# Shaping a helical minibinder against a YbaK-like domain

A methionine in a loop, next to an arginine and an asparagine, is the landmark of this site on a YbaK/aminoacyl-tRNA synthetase-associated domain-containing protein from an unclassified Candidatus Omnitrophota bacterium. All structures here were computed, and every verdict on binding is a prediction drawn from the modelled interface, with nothing measured.

Target sequence: MKTVNTLYDFLMEKHVPFQTIPHQKTYTALSTANEEHVPPRQVAKAVIVKADGTDVMVVIPANRMLNLFKLSDALGTTSIKVEEEREFKELFPGCELGAMPPIGSLYDMPSIVDVRLTENKEIFFNGGTHKESVKIATADFLRISEAEIADLVAE

Starting binder, 65 residues: MEFIRQFVRQQLVSEESLLEDPETFIRDLKEQARDHLRDPDAREILAMSDEELYEYLTRNKELFQ

The two are predicted to dock like this:
């Protein structure tokens, strides 16, 4: 049975080399980093926000918290809130909640990436389940995401 | 406490996550707090013992809403 719109098919179509890393089930991006013995700054997580009525994927390091004022300023928007599970779950078919690949273009969703992630040579992220991570070169991630880059995290 | 509310929302954890694996939940929360020491809430979280923090979390269920 073919799976529709999978992360692996997307990466292969975009000619992005990737490594898959199976791991025990985790509940947070921080736990994933710890299970993989990867510095949390190299693990990307997706936070879904509603910005002036538009769903936006915000991508930040696993060890950081989103600063909504910095985000509002970067997007030029006046109304921003972090979406609840019930608001965004239908936007990511086939993904376990909280394990969404942080690639907005995979889901036709505008995205913005915290500048600190660009300082890594490679990034890790959940591959659609809480039992699997994917590693790709940061340059490839930025190319396929086509995301804006800004300072987005709380101090 | 807003720091905890944002942790819950941004890490997509729940009261169920806390009850299933309280040790991991508390470790992750404190780890995030250590990265945000300018926030007085983070300092307050780090001042609590794990047991005190668990009791705080279970008594304040609105943090998970």
């Amino acid at each position: 049975m073919k799976t529709v719109n999978t992360l692996y098919d997307f990466l292969m179509e975009k000619h992005v080399p990737f490594q898959t890393i199976p791991h025990q089930k985790t509940y947070t991006a921080l736990s994933t980093a710890n299970e993989e013995h990867v510095p949390p700054r190299q693990v990307a997580k997706a936070v879904i926000v509603k910005a002036d009525g538009t769903d936006v994927m915000v991508v930040i390091p696993a060890n950081r918290m989103l600063n909504l004022f910095k985000l509002s300023d970067a997007l030029g928007t006046t109304s921003i809130k972090v979406e609840e599970e019930r608001e965004f779950k239908e936007l990511f078919p086939g993904c376990e909640l909280g394990a969404m690949p942080p690639i907005g273009s995979l889901y036709d969703m505008p995205s913005i990436v915290d500048v600190r992630l660009t300082e890594n040579k490679e990034i890790f992220f959940n591959g659609g389940t809480h039992k699997e991570s994917v590693k790709i070169a940061t340059a490839d991630f930025l190319r396929i995401s086509e995301a804006e880059i800004a300072d987005l995290v709380a101090e | 406490m807003e720091f905890i509310r944002q942790f819950v929302r941004q890490q997509l954890v729940s009261e169920e996550s806390l009850l299933e694996d309280p040790e991991t939940f508390i470790r992750d929360l404190k780890e995030q707090a250590r990265d945000h020491l300018r926030d007085p809430d983070a300092r307050e979280i780090l001042a609590m013992s794990d047991e005190e923090l668990y009791e705080y979390l279970t008594r304040n269920k609105e943090l998970f809403q």

The binder met the target with three helices and their adjoining loops. Each round made substitutions in the current lead, initially the starting binder, and was compared with it.

## Round 1: His36Phe

Binder His36, in the loop after helix 3, packed against target Arg64, Met65, Ala154 and Glu155 and hydrogen-bonded to the Met65 backbone. Phenylalanine was predicted to destabilize the complex and was dropped. The variant could not be placed reliably. Its ring cannot make histidine's hydrogen bond, which may have mattered in this starting design.

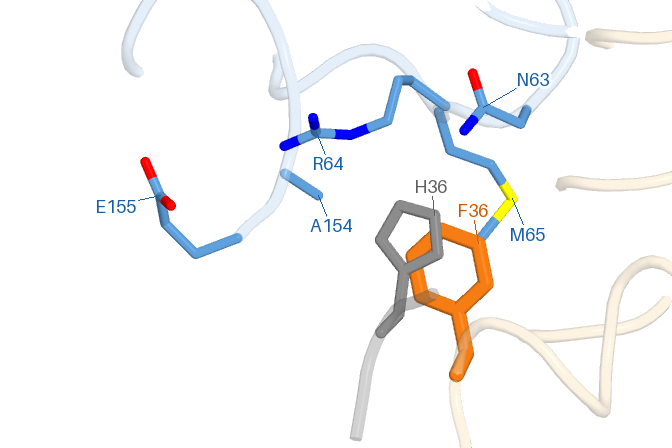
His36Phe beside target Asn63, Arg64, Met65, Ala154 and Glu155, with the old side chain gray, the new one orange and target residues blue. In every panel, a dashed line is a polar contact in that particular model; the text follows the consensus of the predictions, so the two can differ.

## Round 2: Asp28Asn and Glu31Asp

On binder helix 3, Asp28 hydrogen-bonded to target Thr28 and Ser31 and touched Leu30, while Glu31 bonded to target Asn34. The pair was expected to hurt and was discarded. No dependable pose emerged, so lost charge at 28 and shorter reach at 31 both remained possible causes.

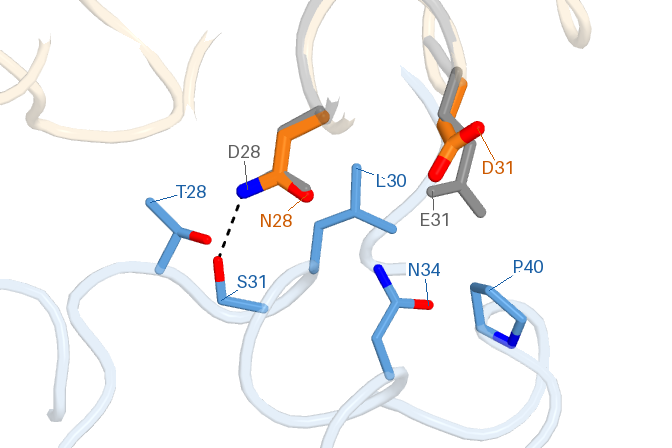
Asp28Asn and Glu31Asp near target Thr28, Leu30, Ser31 and Asn34.

## Round 3: Phe3Leu and Asp35Asn

Phe3 on binder helix 1 rested against target Met65, and Asp35 on helix 3 hydrogen-bonded to target Asn63. This variant was predicted to bind more weakly and went no further. Its placement was too uncertain to say whether the missing ring or the missing charge was responsible.

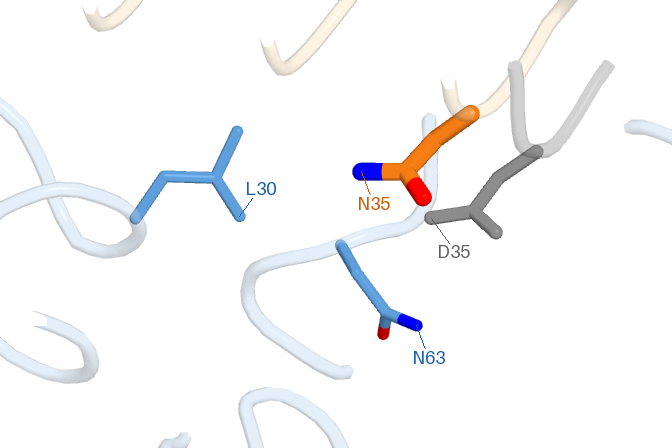
Asp35Asn with target Leu30 and Asn63.

## Round 4: Gln11Leu and Leu12Trp

Binder Gln11, ending helix 1, touched target Thr28 and bonded to the backbone of Ala29 and Ala62. Leu12, in the following loop, lay against target Phe88 and Gly98. The substitutions were predicted to be damaging, leaving the starting binder ahead. The model again gave no trustworthy arrangement. Leucine forfeits the amide's hydrogen bonds, and tryptophan may have been too bulky.

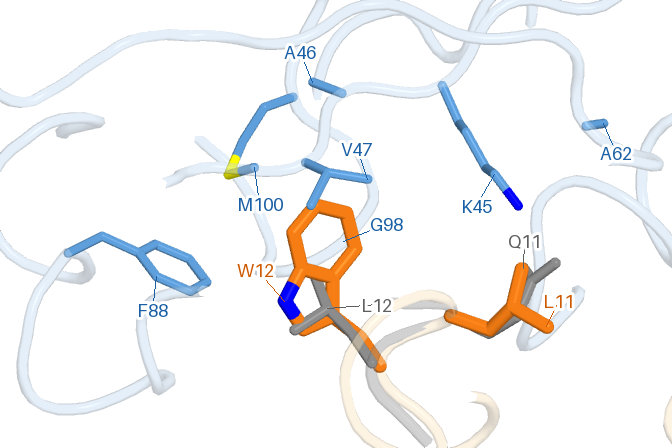
Gln11Leu and Leu12Trp among target Lys45, Ala62, Phe88, Gly98 and Met100.

## Round 5: Gln32Phe and Asp35Glu

Gln32 on binder helix 3 packed against target Met65, and Asp35 bonded to target Asn63. Together the substitutions were predicted to stabilize the complex, and this became the current lead. Phe32 spread across target Leu30, Asn63, Arg64 and Met65, while Glu35 touched Asn63 without the hydrogen bond. Binder Gln11 shifted to bond with target Lys45. Burying a ring between leucine and methionine plausibly helped, though neither substitution was tested alone.

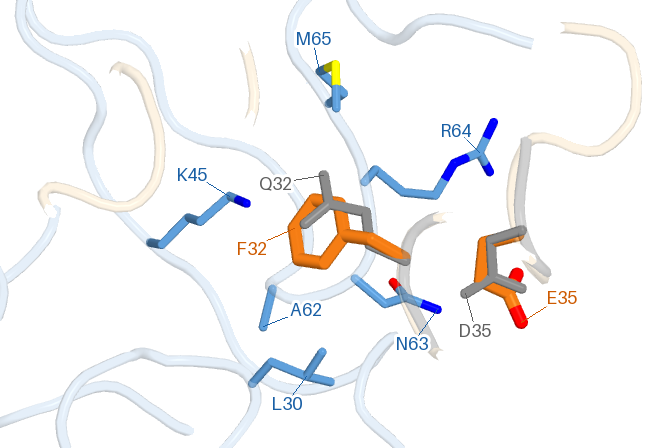
Gln32Phe and Asp35Glu against target Leu30, Asn63, Arg64 and Met65.

## Round 6: Phe7His and Phe32Ser

Phe7 on binder helix 1 only grazed target Met65, whereas Phe32 covered the patch from target Leu30 to Met65. Weaker binding was predicted, and both phenylalanines stayed. His7 remained marginal, and Ser32 scarcely reached target Asn63 and Met65. Uncovering that patch was the likelier cost.

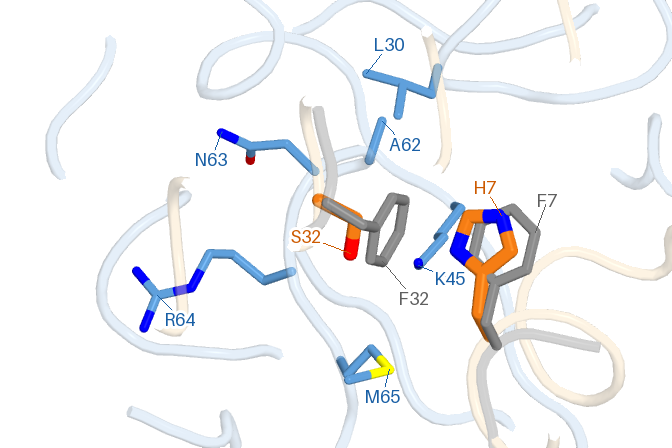
Phe7His and Phe32Ser with target Leu30, Asn63, Arg64 and Met65.

## Round 7: Gln11Asn

Binder Gln11 both packed against and hydrogen-bonded to target Lys45. With asparagine, the design was predicted to bind more tightly and became the current lead. Asn11 kept the bond, and binder Gln10 regained a contact with target Val47 lost in round 5. The shorter amide perhaps held the lysine with less crowding.

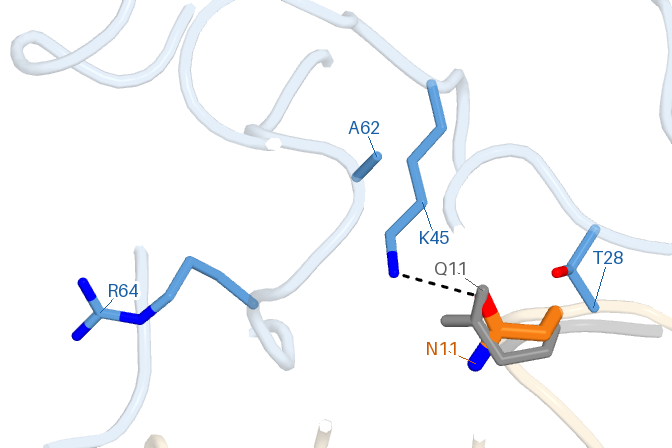
Gln11Asn near target Thr28, Lys45, Ala62 and Arg64.

## Round 8: Glu20Gln and Phe32Tyr

Glu20 on binder helix 2 hydrogen-bonded to target Tyr27, and Phe32 lay along target Asn63, Arg64 and Met65. The changes were expected to hurt and were not kept. Gln20 preserved its bond. Tyr32 bonded to target Lys45 and the Ala62 backbone and touched Leu30, but left Met65. The added bonds may not have repaid burying a hydroxyl and losing the methionine, although the charge removed at 20 could also have contributed.

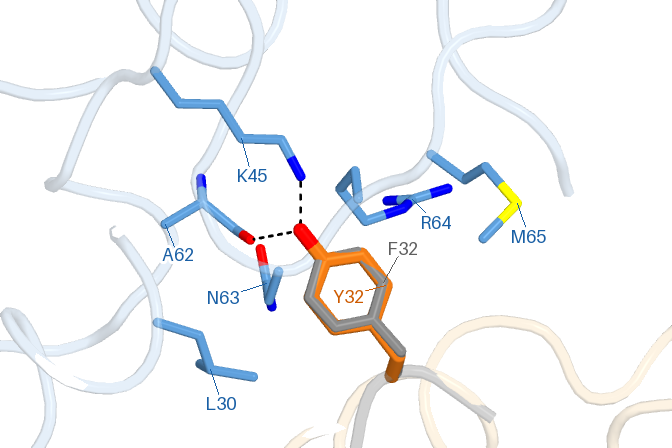
Phe32Tyr among target Leu30, Lys45, Ala62, Asn63, Arg64 and Met65.

## Round 9: Ser17Met

Ser17 on binder helix 2 made only glancing contact with target Tyr27. Methionine was predicted to be advantageous and entered the current lead. It packed against target Tyr27 and Leu97, probably covering nonpolar surface beyond serine's reach. Binder Phe7 and Asn11 also settled onto target Thr28, and binder Leu12 reached target Met100.

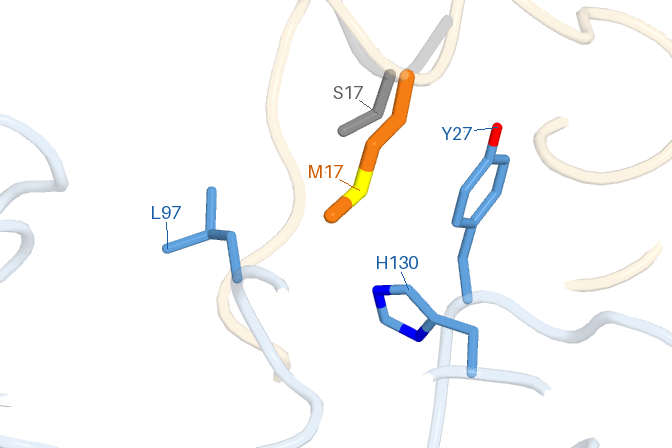
Ser17Met with target Tyr27, Leu97 and His130, the old binder overlaid on the new pose.

## Round 10: Phe32Leu and Arg38Glu

Binder Phe32 now sat on target Leu30 and Met65, while Arg38, in the loop after helix 3, had no lasting partner. The pair was predicted to be tolerated, with no clear gain, so the current lead stood. The pose shifted, putting Leu32 against target Asn63, Arg64 and Met65 and Glu38 against target Glu155. Leucine may have supplied enough nonpolar bulk in this arrangement.

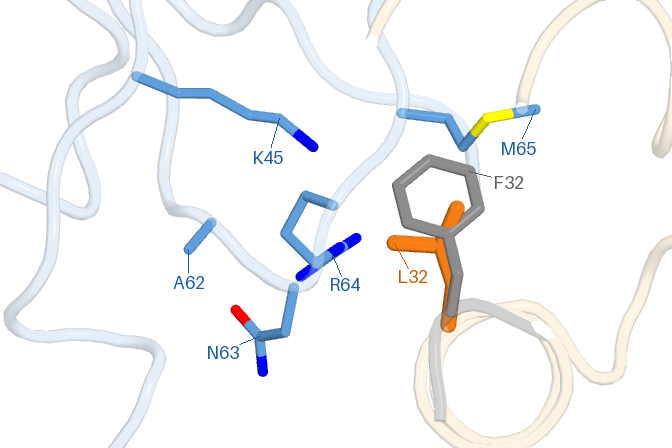
Phe32Leu near target Asn63, Arg64 and Met65, the old binder overlaid on the new pose.

## Round 11: Glu31Ile

Binder Glu31 hydrogen-bonded to target Ser31 and Asn34. Isoleucine was expected to make little difference and was not adopted. It packed against target Leu30 instead, apparently an even trade of polar for nonpolar contact. The bond from binder Glu20 to target Tyr27 also disappeared.

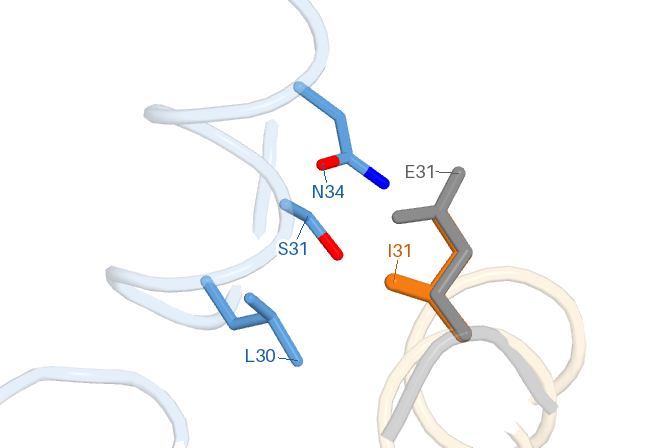
Glu31Ile beside target Leu30, Ser31 and Asn34.

## Round 12: Val13Ala and Asp28Ala

Val13, in the binder's first loop, brushed target Tyr27 and Thr28. Binder Asp28 bonded to the backbone of both and to target Ser31. The alanines were predicted to destabilize the complex and were set aside. Ala13 lost touch, and Ala28 hardly reached target Thr28 and Ser31. A carboxylate suits backbone amides and a serine hydroxyl, so its removal was the more probable cause.

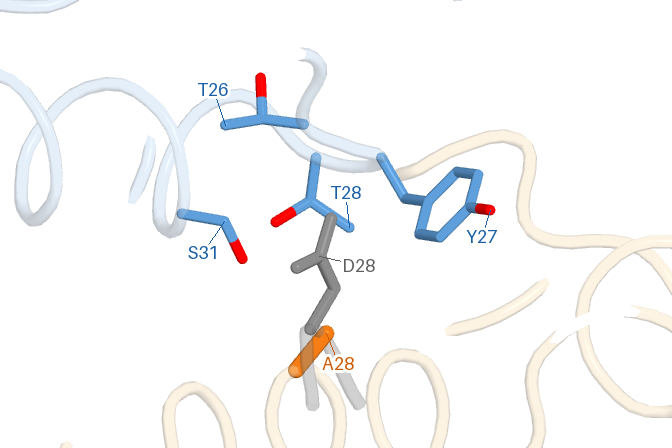
Asp28Ala facing target Thr26, Tyr27, Thr28 and Ser31.

## Round 13: Glu20Lys and Asp28Tyr

Binder Glu20 bonded to target Tyr27, and Asp28 held its network with target Tyr27, Thr28 and Ser31. This design was predicted to bind far more weakly and was rejected. Lys20 found no steady partner, and Tyr28 packed against the aspartate's former partners without hydrogen-bonding. Bulk seemed a poor replacement for those bonds, and a positive charge near target Lys25 may have added to the cost.

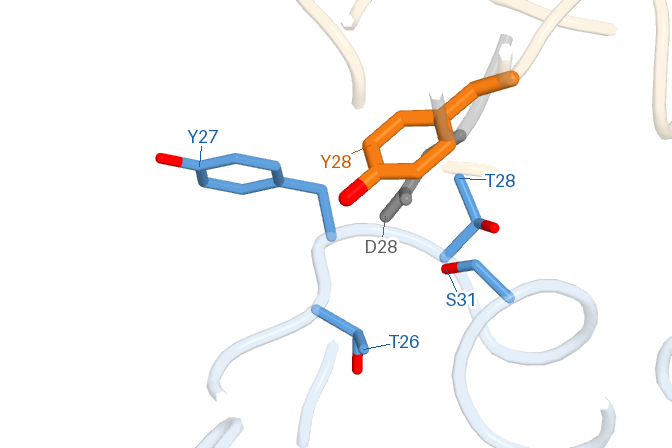
Asp28Tyr against target Thr26, Tyr27, Thr28 and Ser31.

## Round 14: Phe32Leu and His36Phe

Binder Phe32 touched target Leu30 and Met65, while His36 packed on Met65 and bonded to the target's Asn63 backbone. The combination was predicted to be severely damaging, and the current lead was retained. Leu32 kept both contacts, and Phe36 lay on target Arg64 and Met65 without the bond. Binder Glu20 also lost its bond to target Tyr27. These modest differences did not explain so large a drop.

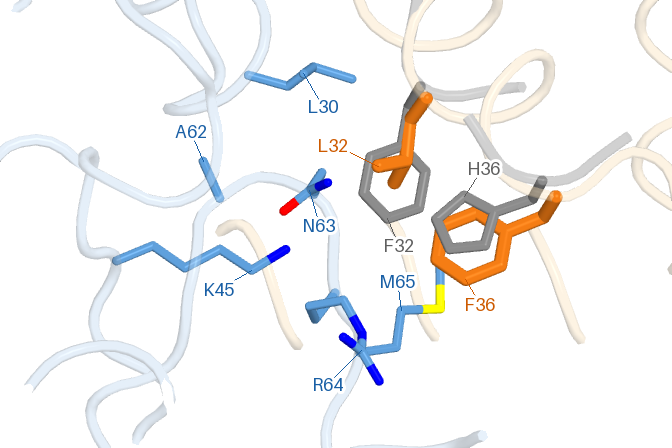
Phe32Leu and His36Phe around target Leu30, Asn63, Arg64 and Met65.

## Round 15: Asn11Tyr and Asp28Ser

Binder Asn11 touched target Thr28 and bonded to Lys45, and Asp28 gripped the target's Tyr27–Thr28 backbone and Ser31. The pair was expected to hurt greatly and was abandoned. Tyr11 kept the asparagine's contacts and added a bond to the target's Ala62 backbone, but Ser28 bonded only to target Ser31. Losing the backbone grip again seemed costly, though the larger ring at 11 could have shared the blame.

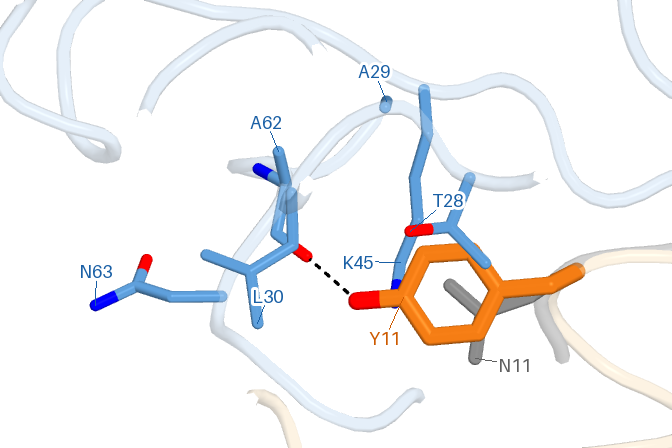
Asn11Tyr among target Thr28, Ala29, Lys45 and Ala62.

## Round 16: Glu20Leu and Glu31Tyr

Binder Glu20 bonded to target Tyr27, and Glu31 to target Ser31 and Asn34. Replacing both was predicted to destabilize the complex, so the glutamates remained. Leu20 made no lasting contact, Tyr31 packed on target Leu30 and Asn63, and the binder shifted, taking Phe7 and Asn11 off target Thr28. Since isoleucine at 31 had been tolerated, the ring's bulk or the change at 20 seemed likelier causes than the bonds lost at 31.

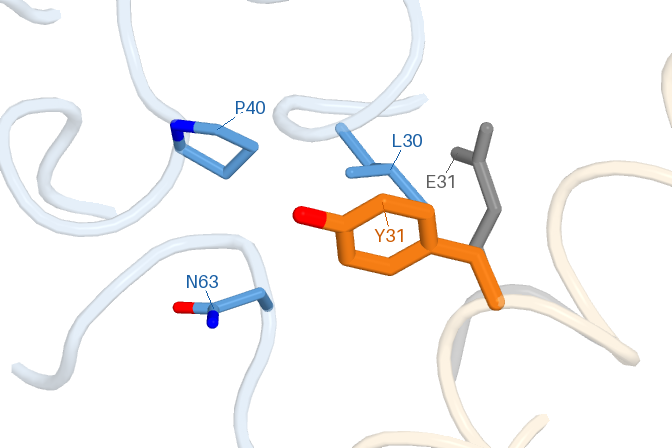
Glu31Tyr with target Leu30, Pro40 and Asn63, the old binder overlaid on the new pose.

## Round 17: Thr24Ile and Arg38Glu

Thr24 on binder helix 3 packed against target Thr26 and Tyr27, while Arg38 had no steady contact. The substitutions were expected to help, and both joined the current lead. Ile24 extended the packing to target Lys25, binder Glu20 traded target Tyr27 for a salt bridge with Lys25, and the binder's Met17 backbone bonded to that tyrosine. Glu38 stayed unengaged, which pointed toward the more nonpolar isoleucine without ruling out an effect of charge.

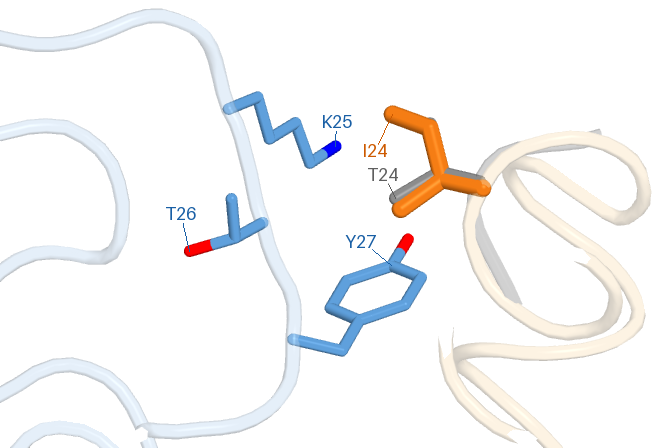
Thr24Ile against target Lys25, Thr26 and Tyr27.

## Round 18: Val13Leu and His36Phe

Binder Val13 just reached target Tyr27 and Thr28, and His36 touched target Met65 and bonded to the Asn63 backbone. The pair was predicted to bind more tightly and was carried forward. Leu13 packed against target Tyr27 and Thr28, Phe36 covered target Arg64 and Met65, and binder Leu12 and Ser14 gained target Ala46 and Glu85, respectively. Leucine's longer reach may have outweighed a cost at 36, or Phe36 may have suited this background better than those of rounds 1 and 14.

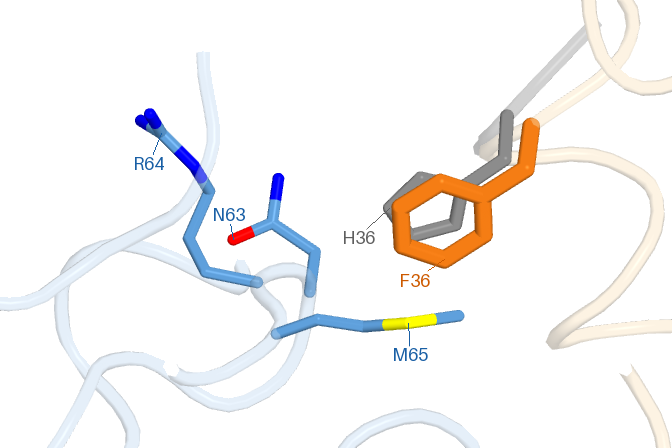
His36Phe beside target Asn63, Arg64 and Met65.

## The resulting design

The round 18 design was the best overall, with a confidently modelled interface and far tighter predicted binding than the start. It carried Gln11Asn, Val13Leu, Ser17Met, Thr24Ile, Gln32Phe, Asp35Glu, His36Phe and Arg38Glu.

Final sequence: MEFIRQFVRQNLLSEEMLLEDPEIFIRDLKEFAREFLEDPDAREILAMSDEELYEYLTRNKELFQ

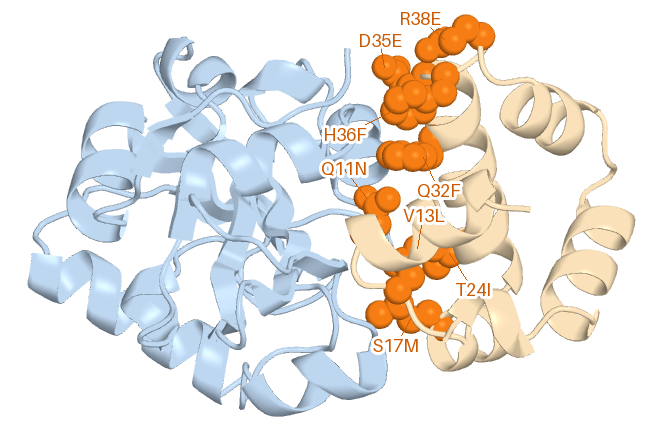
The final complex, with the target pale blue, the binder pale orange and side chains that differ from the start as orange spheres.

## What the predictions favor

The predictions favored nonpolar cover on two target patches. Around target Tyr27, methionine at binder position 17 helped on its own, while Leu13 and Ile24 each arrived in a favorable pair. Across target Leu30 and Met65, Phe32 was preferred: leucine was tolerated in only one of two pairings, and designs with serine or tyrosine there fared worse. Binder Phe3 and Gln10 also covered target Met65, and Leu12 lay against target Phe88, Gly98 and Met100, though their contributions were never isolated.

Between the patches, the models favored short polar side chains: Asn11 to meet target Lys45, and Asp28 to hold the target's Tyr27–Thr28 backbone and Ser31. Every design replacing Asp28 or Glu20, which ended up paired with target Lys25, was predicted to be worse, though always alongside another substitution. Position 31 accepted glutamate or isoleucine, and Phe36 was favored in only one combination. The predictions argued against large rings at binder positions 11, 12, 28 and 31, and against assuming that extra hydrogen bonds alone improve a design.